# Nanobody variants against a HicB-like antitoxin

The target is a bacterial protein containing a HicB-like antitoxin domain.

Target sequence: MKYEMIIYWSEDDQAFIVEVPDLPGCISDGATYEEAVRNAQEAMAAWIEVARELGREIPQPTTRLLSA

Starting nanobody, numbered sequentially along the chain: EVQLVESGGGVVQPGRSLRLSCAASGFTVSDYSMHWVRQAPGKGLEWIGNIRESGSTFYNPSLKSLVTISRDDSTNTLYLQMNSLRAEDTAIYYCARLVVDPSDEYDVDGFQTSWGKGTLVTVSS

Predicted structure:
């Protein structure tokens, strides 16, 4: 499954923040773009698997190309 | 067989600190990326953070100032330190082991996860 990631720099954290809009509560950071994305992939995997074990629905990825 | 057992949960007063443990067997915790996730009653999941093989830790930015993840290789145990607990921190806390599938062609589906049964933390005055 392929989820959208929003990556931005946080001055307060001195790190890149990755938010995963389709997975509420799945947020990570990293010192570089590459590290932040890798951390986000791991965070998503952990989030999704715990959701599955709890019997929760897994949100479908947003596939739209246009702004709302 | 891979097992993860969380402990240290219970009823605590707001403002207090609590350390949760995740005892691992069947594998060495320092060989994997280890994670904490929580599920509040009637609410969604929240990824707390991880500690990687290298010892590097990464956190959900919303929780970063409140939590610390560590491990003790001599006891093969993962820890979650929580400070200044609030009512909204009431949740079942799970530890998880993440295994990266060597196939980079798979997104999150290329990861294998083992997780524990959870430990309940209730923050109540």
């Amino acid at each position: 499954m392929k989820y959208e990631m929003i990556i931005y720099w946080s001055e307060d954290d001195q790190a890149f923040i990755v938010e995963v809009p389709d997975l509420p509560g799945c947020i990570s950071d990293g010192a570089t773009y590459e590290e932040a994305v890798r951390n986000a992939q791991e965070a998503m995997a952990a989030w999704i698997e715990v959701a599955r074990e709890l019997g929760r629905e897994i949100p479908q990825p947003t596939t739209r190309l246009l702004s709302a | 067989e891979v097992q993860l057992v969380e402990s240290g949960g219970g009823v605590v007063q707001p403002g207090r600190s609590l350390r949760l443990s995740c005892a691992a067997s069947g594998f060495t915790v320092s060989d994997y990326s280890m994670h904490w996730v929580r599920q509040a009653p009637g609410k969604g999941l929240e990824w707390i953070g991880n500690i990687r093989e290298s010892g590097s830790t990464f956190y959900n930015p919303s929780l970063k100032s409140l939590v610390t993840i560590s491990r003790d290789d001599s006891t093969n145990t993962l820890y979650l330190q929580m400070n200044s607990l609030r009512a909204e921190d009431t949740a079942i806390y799970y530890c998880a082991r993440l295994v990266v599938d060597p196939s980079d062609e798979y997104d999150v589906d290329g990861f294998q996860t083992s997780w524990g049964k959870g430990t309940l933390v209730t923050v109540s005055s």

All structures and changes in binding are predictions, not measurements.

1. The first variant changes R to Y at position 52 in the binder's CDR2 and ranks worse than the starting design. The arginine forms a hydrogen bond with target N39 and a salt bridge with target E42, while lying against the like-charged target R38. Tyrosine cannot form that bridge and may be too bulky, though it yields no reliable model of the complex.

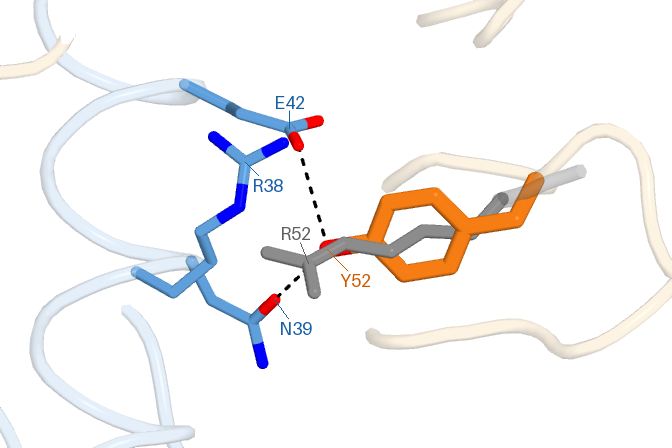
R to Y at position 52, with the old side chain in gray, the new one in orange and target R38, N39 and E42 in blue. Dashes in these pictures mark polar contacts in a single prediction; only those that persist from model to model count as bonds in the text.

2. Changing S to H at position 33 in CDR1 is predicted to diminish binding sharply. The serine hydrogen-bonds to target E42. The variant cannot be placed on the target with confidence, but a ring plausibly crowds a site suited to a small hydroxyl.

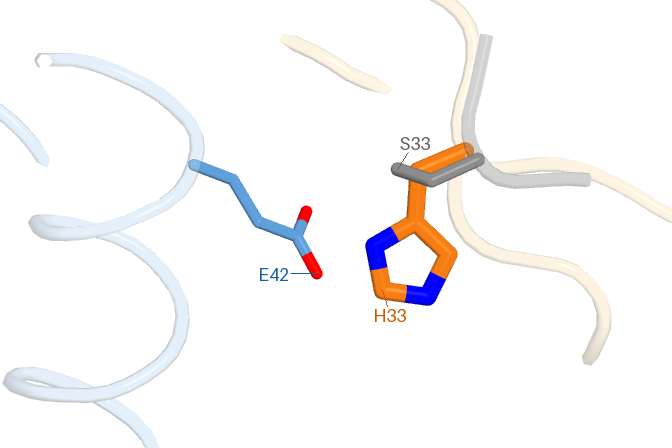
S to H at position 33, beside target E42.

3. With F to Y at position 58 in CDR2, the design ranks far better and becomes the running best. Phenylalanine rests against target E35 and N39. Tyrosine keeps both contacts, reaches target D29 and G30, and adds a hydrogen bond to E35. Nearby, binder N50 gains a hydrogen bond to target N39, and the backbone of binder Y59 gains one to target D29. The hydroxyl appears to anchor the ring on this polar, acidic patch.

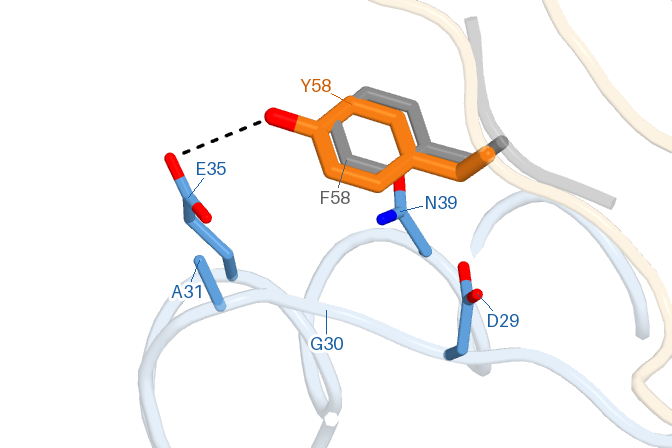
F to Y at position 58, among target D29, G30, A31, E35 and N39.

4. The edit F to Y at position 111 in CDR3 leaves the ranking about level and is not kept. Both rings lie against target E42 and A45. Tyrosine also meets target Q41, and binder V108 gains a backbone hydrogen bond with target M1, without evident benefit.

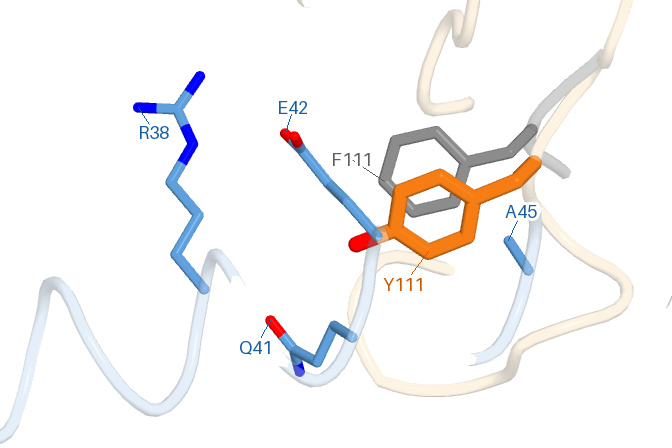
F to Y at position 111, with target R38, Q41, E42 and A45.

5. Changing P to E at position 102 in CDR3 has little predicted effect, and the running best stands. Neither residue makes a lasting contact with the target, which probably explains the tolerance.

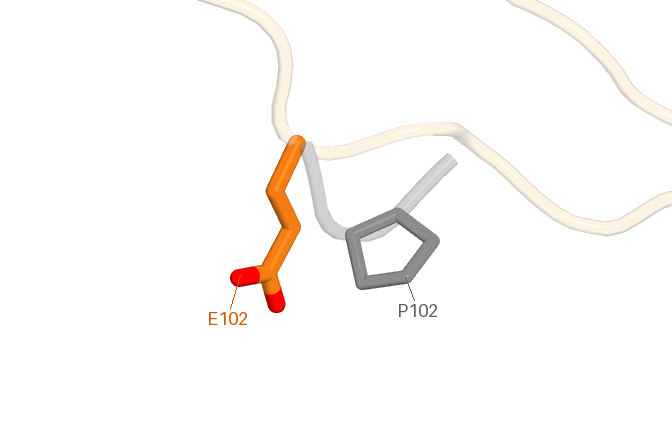
P to E at position 102, with the old binder superimposed on the new pose and no target residue close enough to show.

6. The edit Y to L at position 59 in CDR2 is expected to hurt binding. The backbone hydrogen bond to target D29 gives way to a glancing contact, and binder Y58 also loses its contact with D29. New contacts from binder Y106 to target Q41 and binder V108 to target Y3 do not compensate. The tyrosine may help hold this stretch of backbone in place.

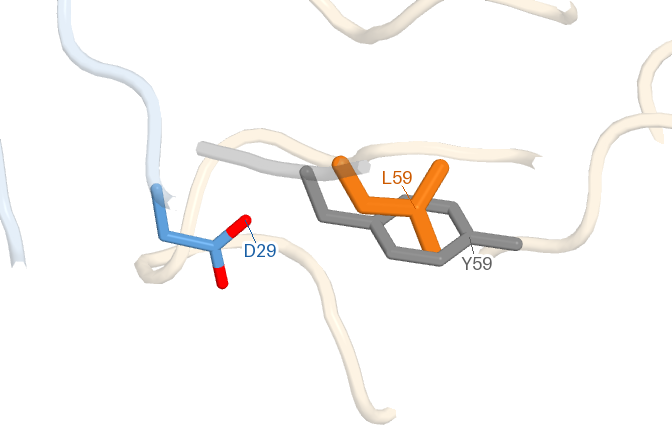
Y to L at position 59, next to target D29.

7. A variant with H to V at position 35 in CDR1 ranks far worse. Histidine hydrogen-bonds to target E42 and fits against both E42 and target A46. No dependable structure emerges for valine, whose short, nonpolar side chain cannot supply that bond.

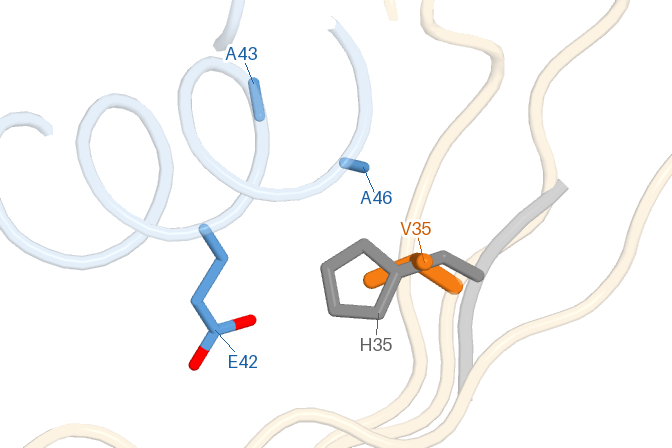
H to V at position 35, with target E42, A43 and A46.

8. At the same site, H to K at position 35 is predicted to diminish binding greatly. Lysine could in principle pair with target E42, yet the binding mode is again uncertain. Together with variant 7, this suggests that the site needs histidine's compact shape as well as its hydrogen bond.

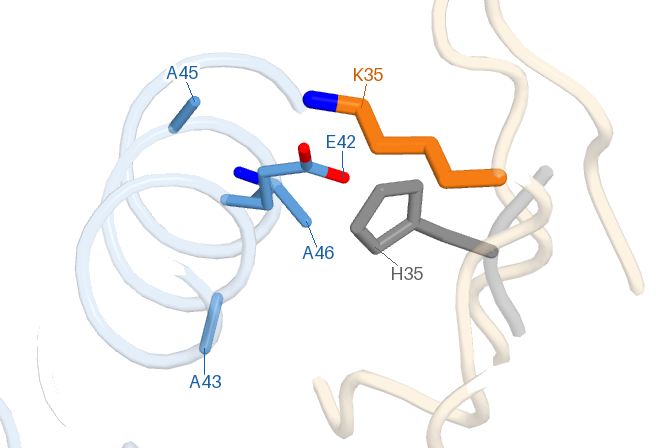
H to K at position 35, with target E42, A43, A45 and A46.

9. This variant combines R to D at position 52 and Y to D at position 58 in CDR2 with T to L at position 113 in CDR3, and ranks far worse. The original residues contact target R38, N39 and E42, the patch around target E35, and target E49, respectively. Two aspartates facing a largely acidic surface may be repelled, but there is no trustworthy structure and no single edit can be blamed.

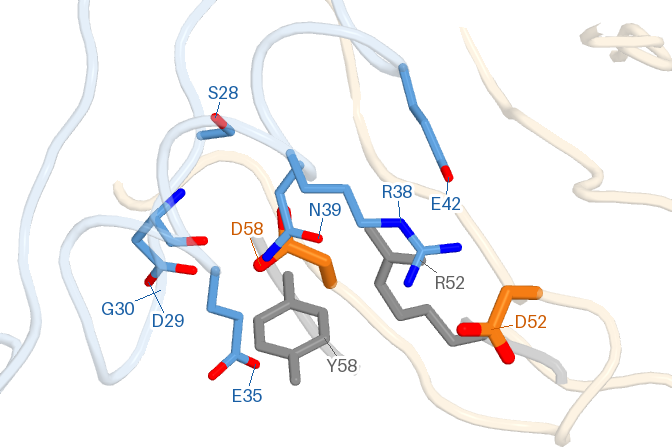
Y to D at position 58 and R to D at position 52, with target residues including D29, E35, R38, N39 and E42.

10. Together, N to T at position 50 and Y to H at position 58 in CDR2 and D to I at position 109 in CDR3 are expected to hurt binding severely. In the running best, N50 hydrogen-bonds to target N39 and E42, Y58 to target E35, and D109 to the backbone of target M1. All these bonds are at risk, though the model is too uncertain to show which are lost.

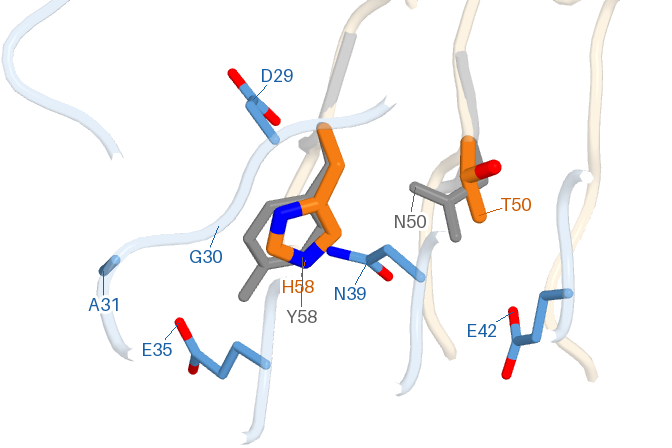
Y to H at position 58 and N to T at position 50, overlaid on the earlier design's pose near target D29, E35, N39 and E42.

11. Combining Y to K at position 58, D to W at position 109 and F to Y at position 111 gives a far worse ranking and no reliable complex. The last edit is neutral alone in variant 4. The likelier causes are therefore the loss of the ring beside target E35, the bulky tryptophan near target M1, or both.

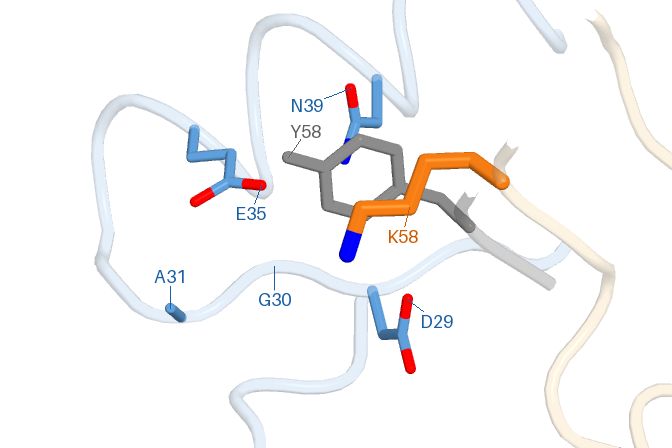
Y to K at position 58, among target D29, G30, A31, E35 and N39.

12. On its own, T to H at position 113 in CDR3 ranks worse. Threonine sits against target E49, while histidine touches both E49 and target A45. The contacts do not explain the decline.

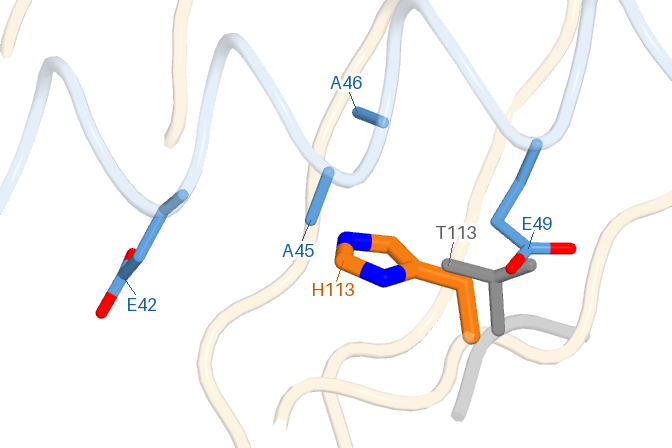
T to H at position 113, with target E42, A45, A46 and E49.

13. The edit R to H at position 52 is predicted to boost binding and joins Y58 in the running best. Histidine still lies against target R38 and hydrogen-bonds to target N39, but gives up the salt bridge to target E42. Being mostly neutral, it probably relieves repulsion from R38, and it may fit where the larger tyrosine of variant 1 does not.

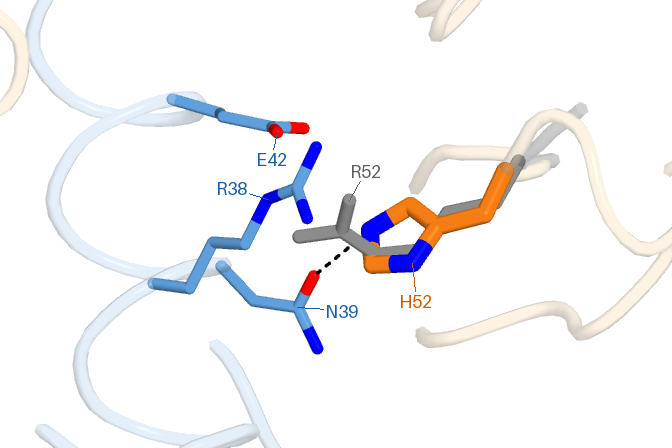
R to H at position 52, with target R38, N39 and E42.

14. A variant carrying H to K at position 52, with D to S at position 107 and F to Y at position 111 in CDR3, ranks about the same and is not carried forward. Lysine restores the salt bridge to target E42, and binder Y111 and E105 both engage target R38. Meanwhile, position 107 loses its salt bridge to target K2, and binder H35 loses contact with target A46. Gains and losses may cancel.

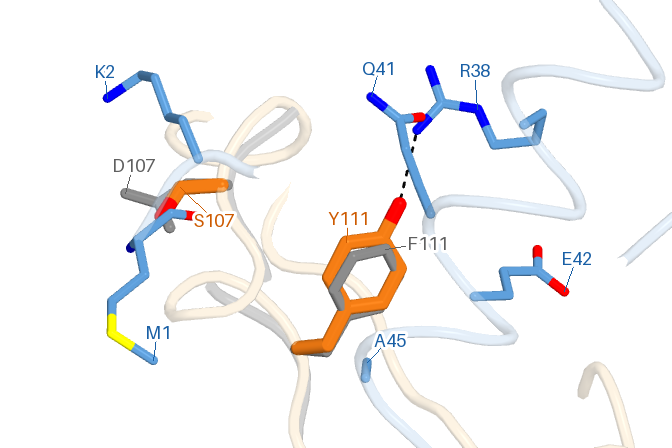
F to Y at position 111 and D to S at position 107, with target M1, K2, R38, Q41, E42 and A45.

15. Changing Y to H at position 106 in CDR3 makes no appreciable difference to the ranking, so tyrosine stays. Either ring only grazes target Q41, consistent with a peripheral position.

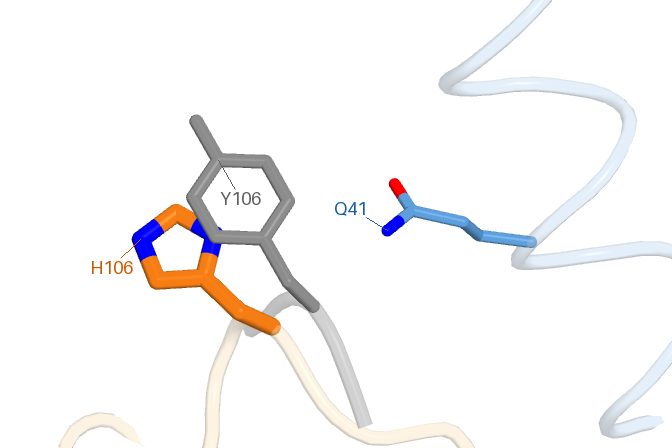
Y to H at position 106, near target Q41.

16. The combination of S to D at position 54 in CDR2 with V to E at position 100 and F to Y at position 111 in CDR3 is expected to help binding, and all three edits enter the running best. Positions 54 and 100 make no persistent target contact before or after, and the ring at 111 stays against target Q41, E42 and A45. Binder V108 gains contact with target Y3, while binder D109 loses its hydrogen bond to target M1. These shifts do not clearly explain the gain, and no one edit can be credited.

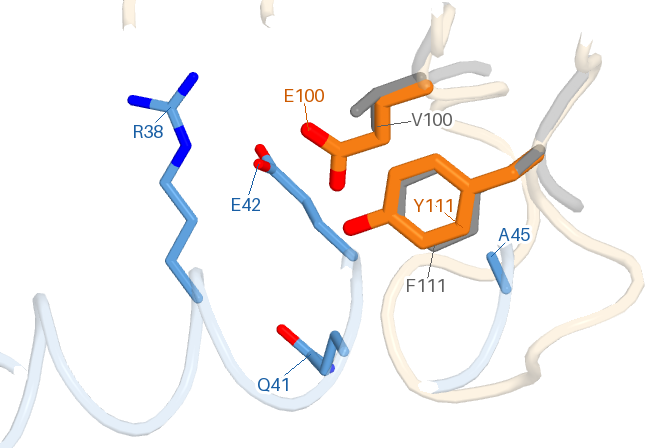
F to Y at position 111 and V to E at position 100, with target R38, Q41, E42 and A45.

17. With S to N at position 33, Y to E at position 58 and D to Q at position 109, the design ranks far worse. Asparagine keeps the hydrogen bond to target E42, but glutamate puts a negative charge beside target E35, and glutamine gives up a salt bridge to target R52. Binder H35 also loses its hydrogen bond to target E42, as do binder N50 and H52 to target N39. Repulsion at position 58 could unsettle this network, although the edits are not tested separately.

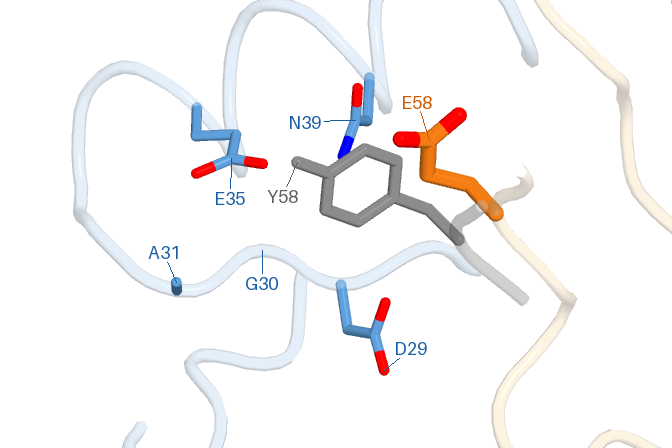
Y to E at position 58, among target D29, G30, A31, E35 and N39.

18. Made alone, H to K at position 52 is predicted to diminish binding. Lysine keeps the hydrogen bond to target N39 and adds a salt bridge to target E42, but no longer rests on target R38. Binder P61 also loses contact with target S28. As with arginine, the bridge seems not to repay the cost of a long, positive side chain near R38.

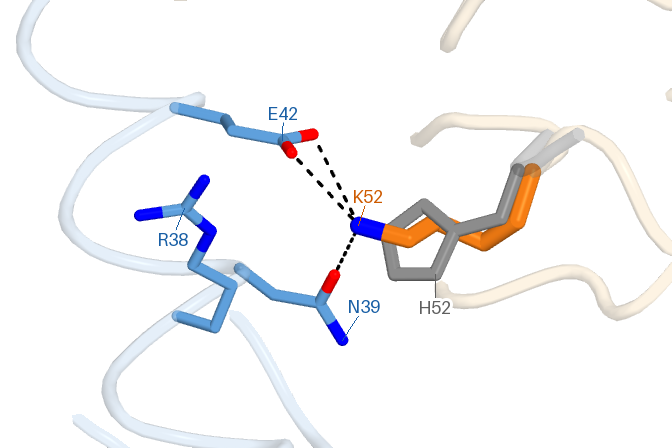
H to K at position 52, with target R38, N39 and E42.

19. The edit Y to Q at position 106 leaves predicted binding essentially unchanged and is not kept. Faint contacts with target K2 and Q41 disappear, and binder V108 loses contact with target Y3 and I48. This edge of the interface appears forgiving.

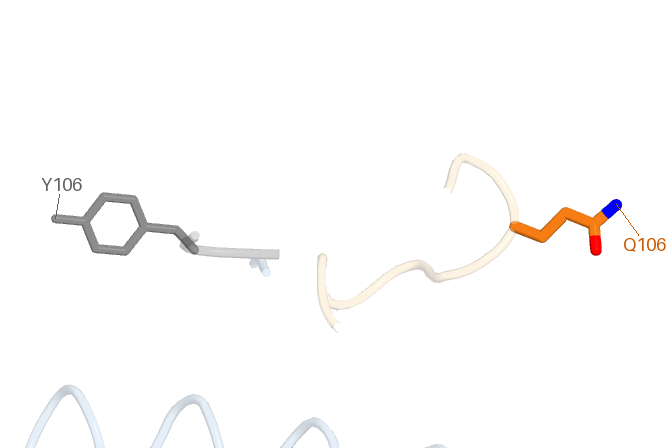
Y to Q at position 106, with the old binder superimposed on the new pose and no target residue close enough to show.

The best design overall is variant 16, which ranks far better than the start and has a confidently predicted interface. It carries R to H at position 52, S to D at position 54, F to Y at position 58, V to E at position 100 and F to Y at position 111.

Final sequence: EVQLVESGGGVVQPGRSLRLSCAASGFTVSDYSMHWVRQAPGKGLEWIGNIHEDGSTYYNPSLKSLVTISRDDSTNTLYLQMNSLRAEDTAIYYCARLVEDPSDEYDVDGYQTSWGKGTLVTVSS

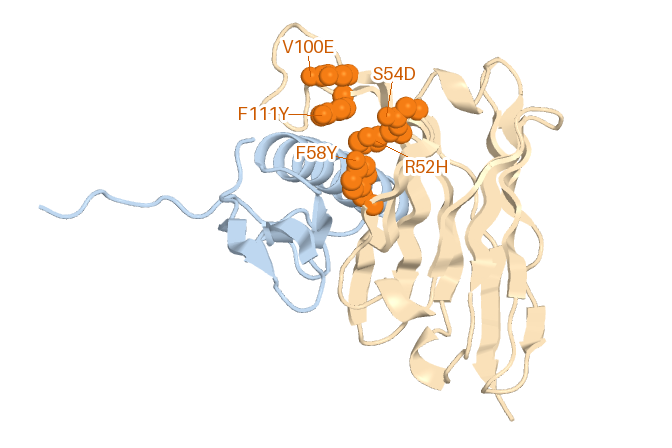
The final complex, with the target in pale blue, the binder in pale orange and the side chains that differ from the start as orange spheres.

The predictions favor a binder that meets the target's helical face at E35, R38, N39 and E42 with well-fitted, mostly neutral hydrogen-bonding side chains. On the binder, that means a small serine at 33, histidines at 35 and 52, and tyrosine at 58, with N50 sharing in the network and Y59 holding target D29 through its backbone. Acidic residues at binder positions 54 and 100 are favored as a set with Y111, though their separate roles are unresolved.

Other modelled contacts are never edited, so their importance is untested. Binder framework residues V37, L45, W47 and P61 cover a nonpolar surface that includes target I27, W47 and V50, and binder V108 lies against target M44, A45 and I48. Binder positions 102 and 106 tolerate the substitutions tried, and 111 accepts either phenylalanine or tyrosine.

The predictions disfavor histidine at binder positions 33 and 113, valine or lysine at 35, leucine at 59, and a large ring or a long positive side chain at 52. Every combination that removes binder Y58 also ranks far worse, so they favor keeping both its ring and its hydroxyl against the target's acidic patch.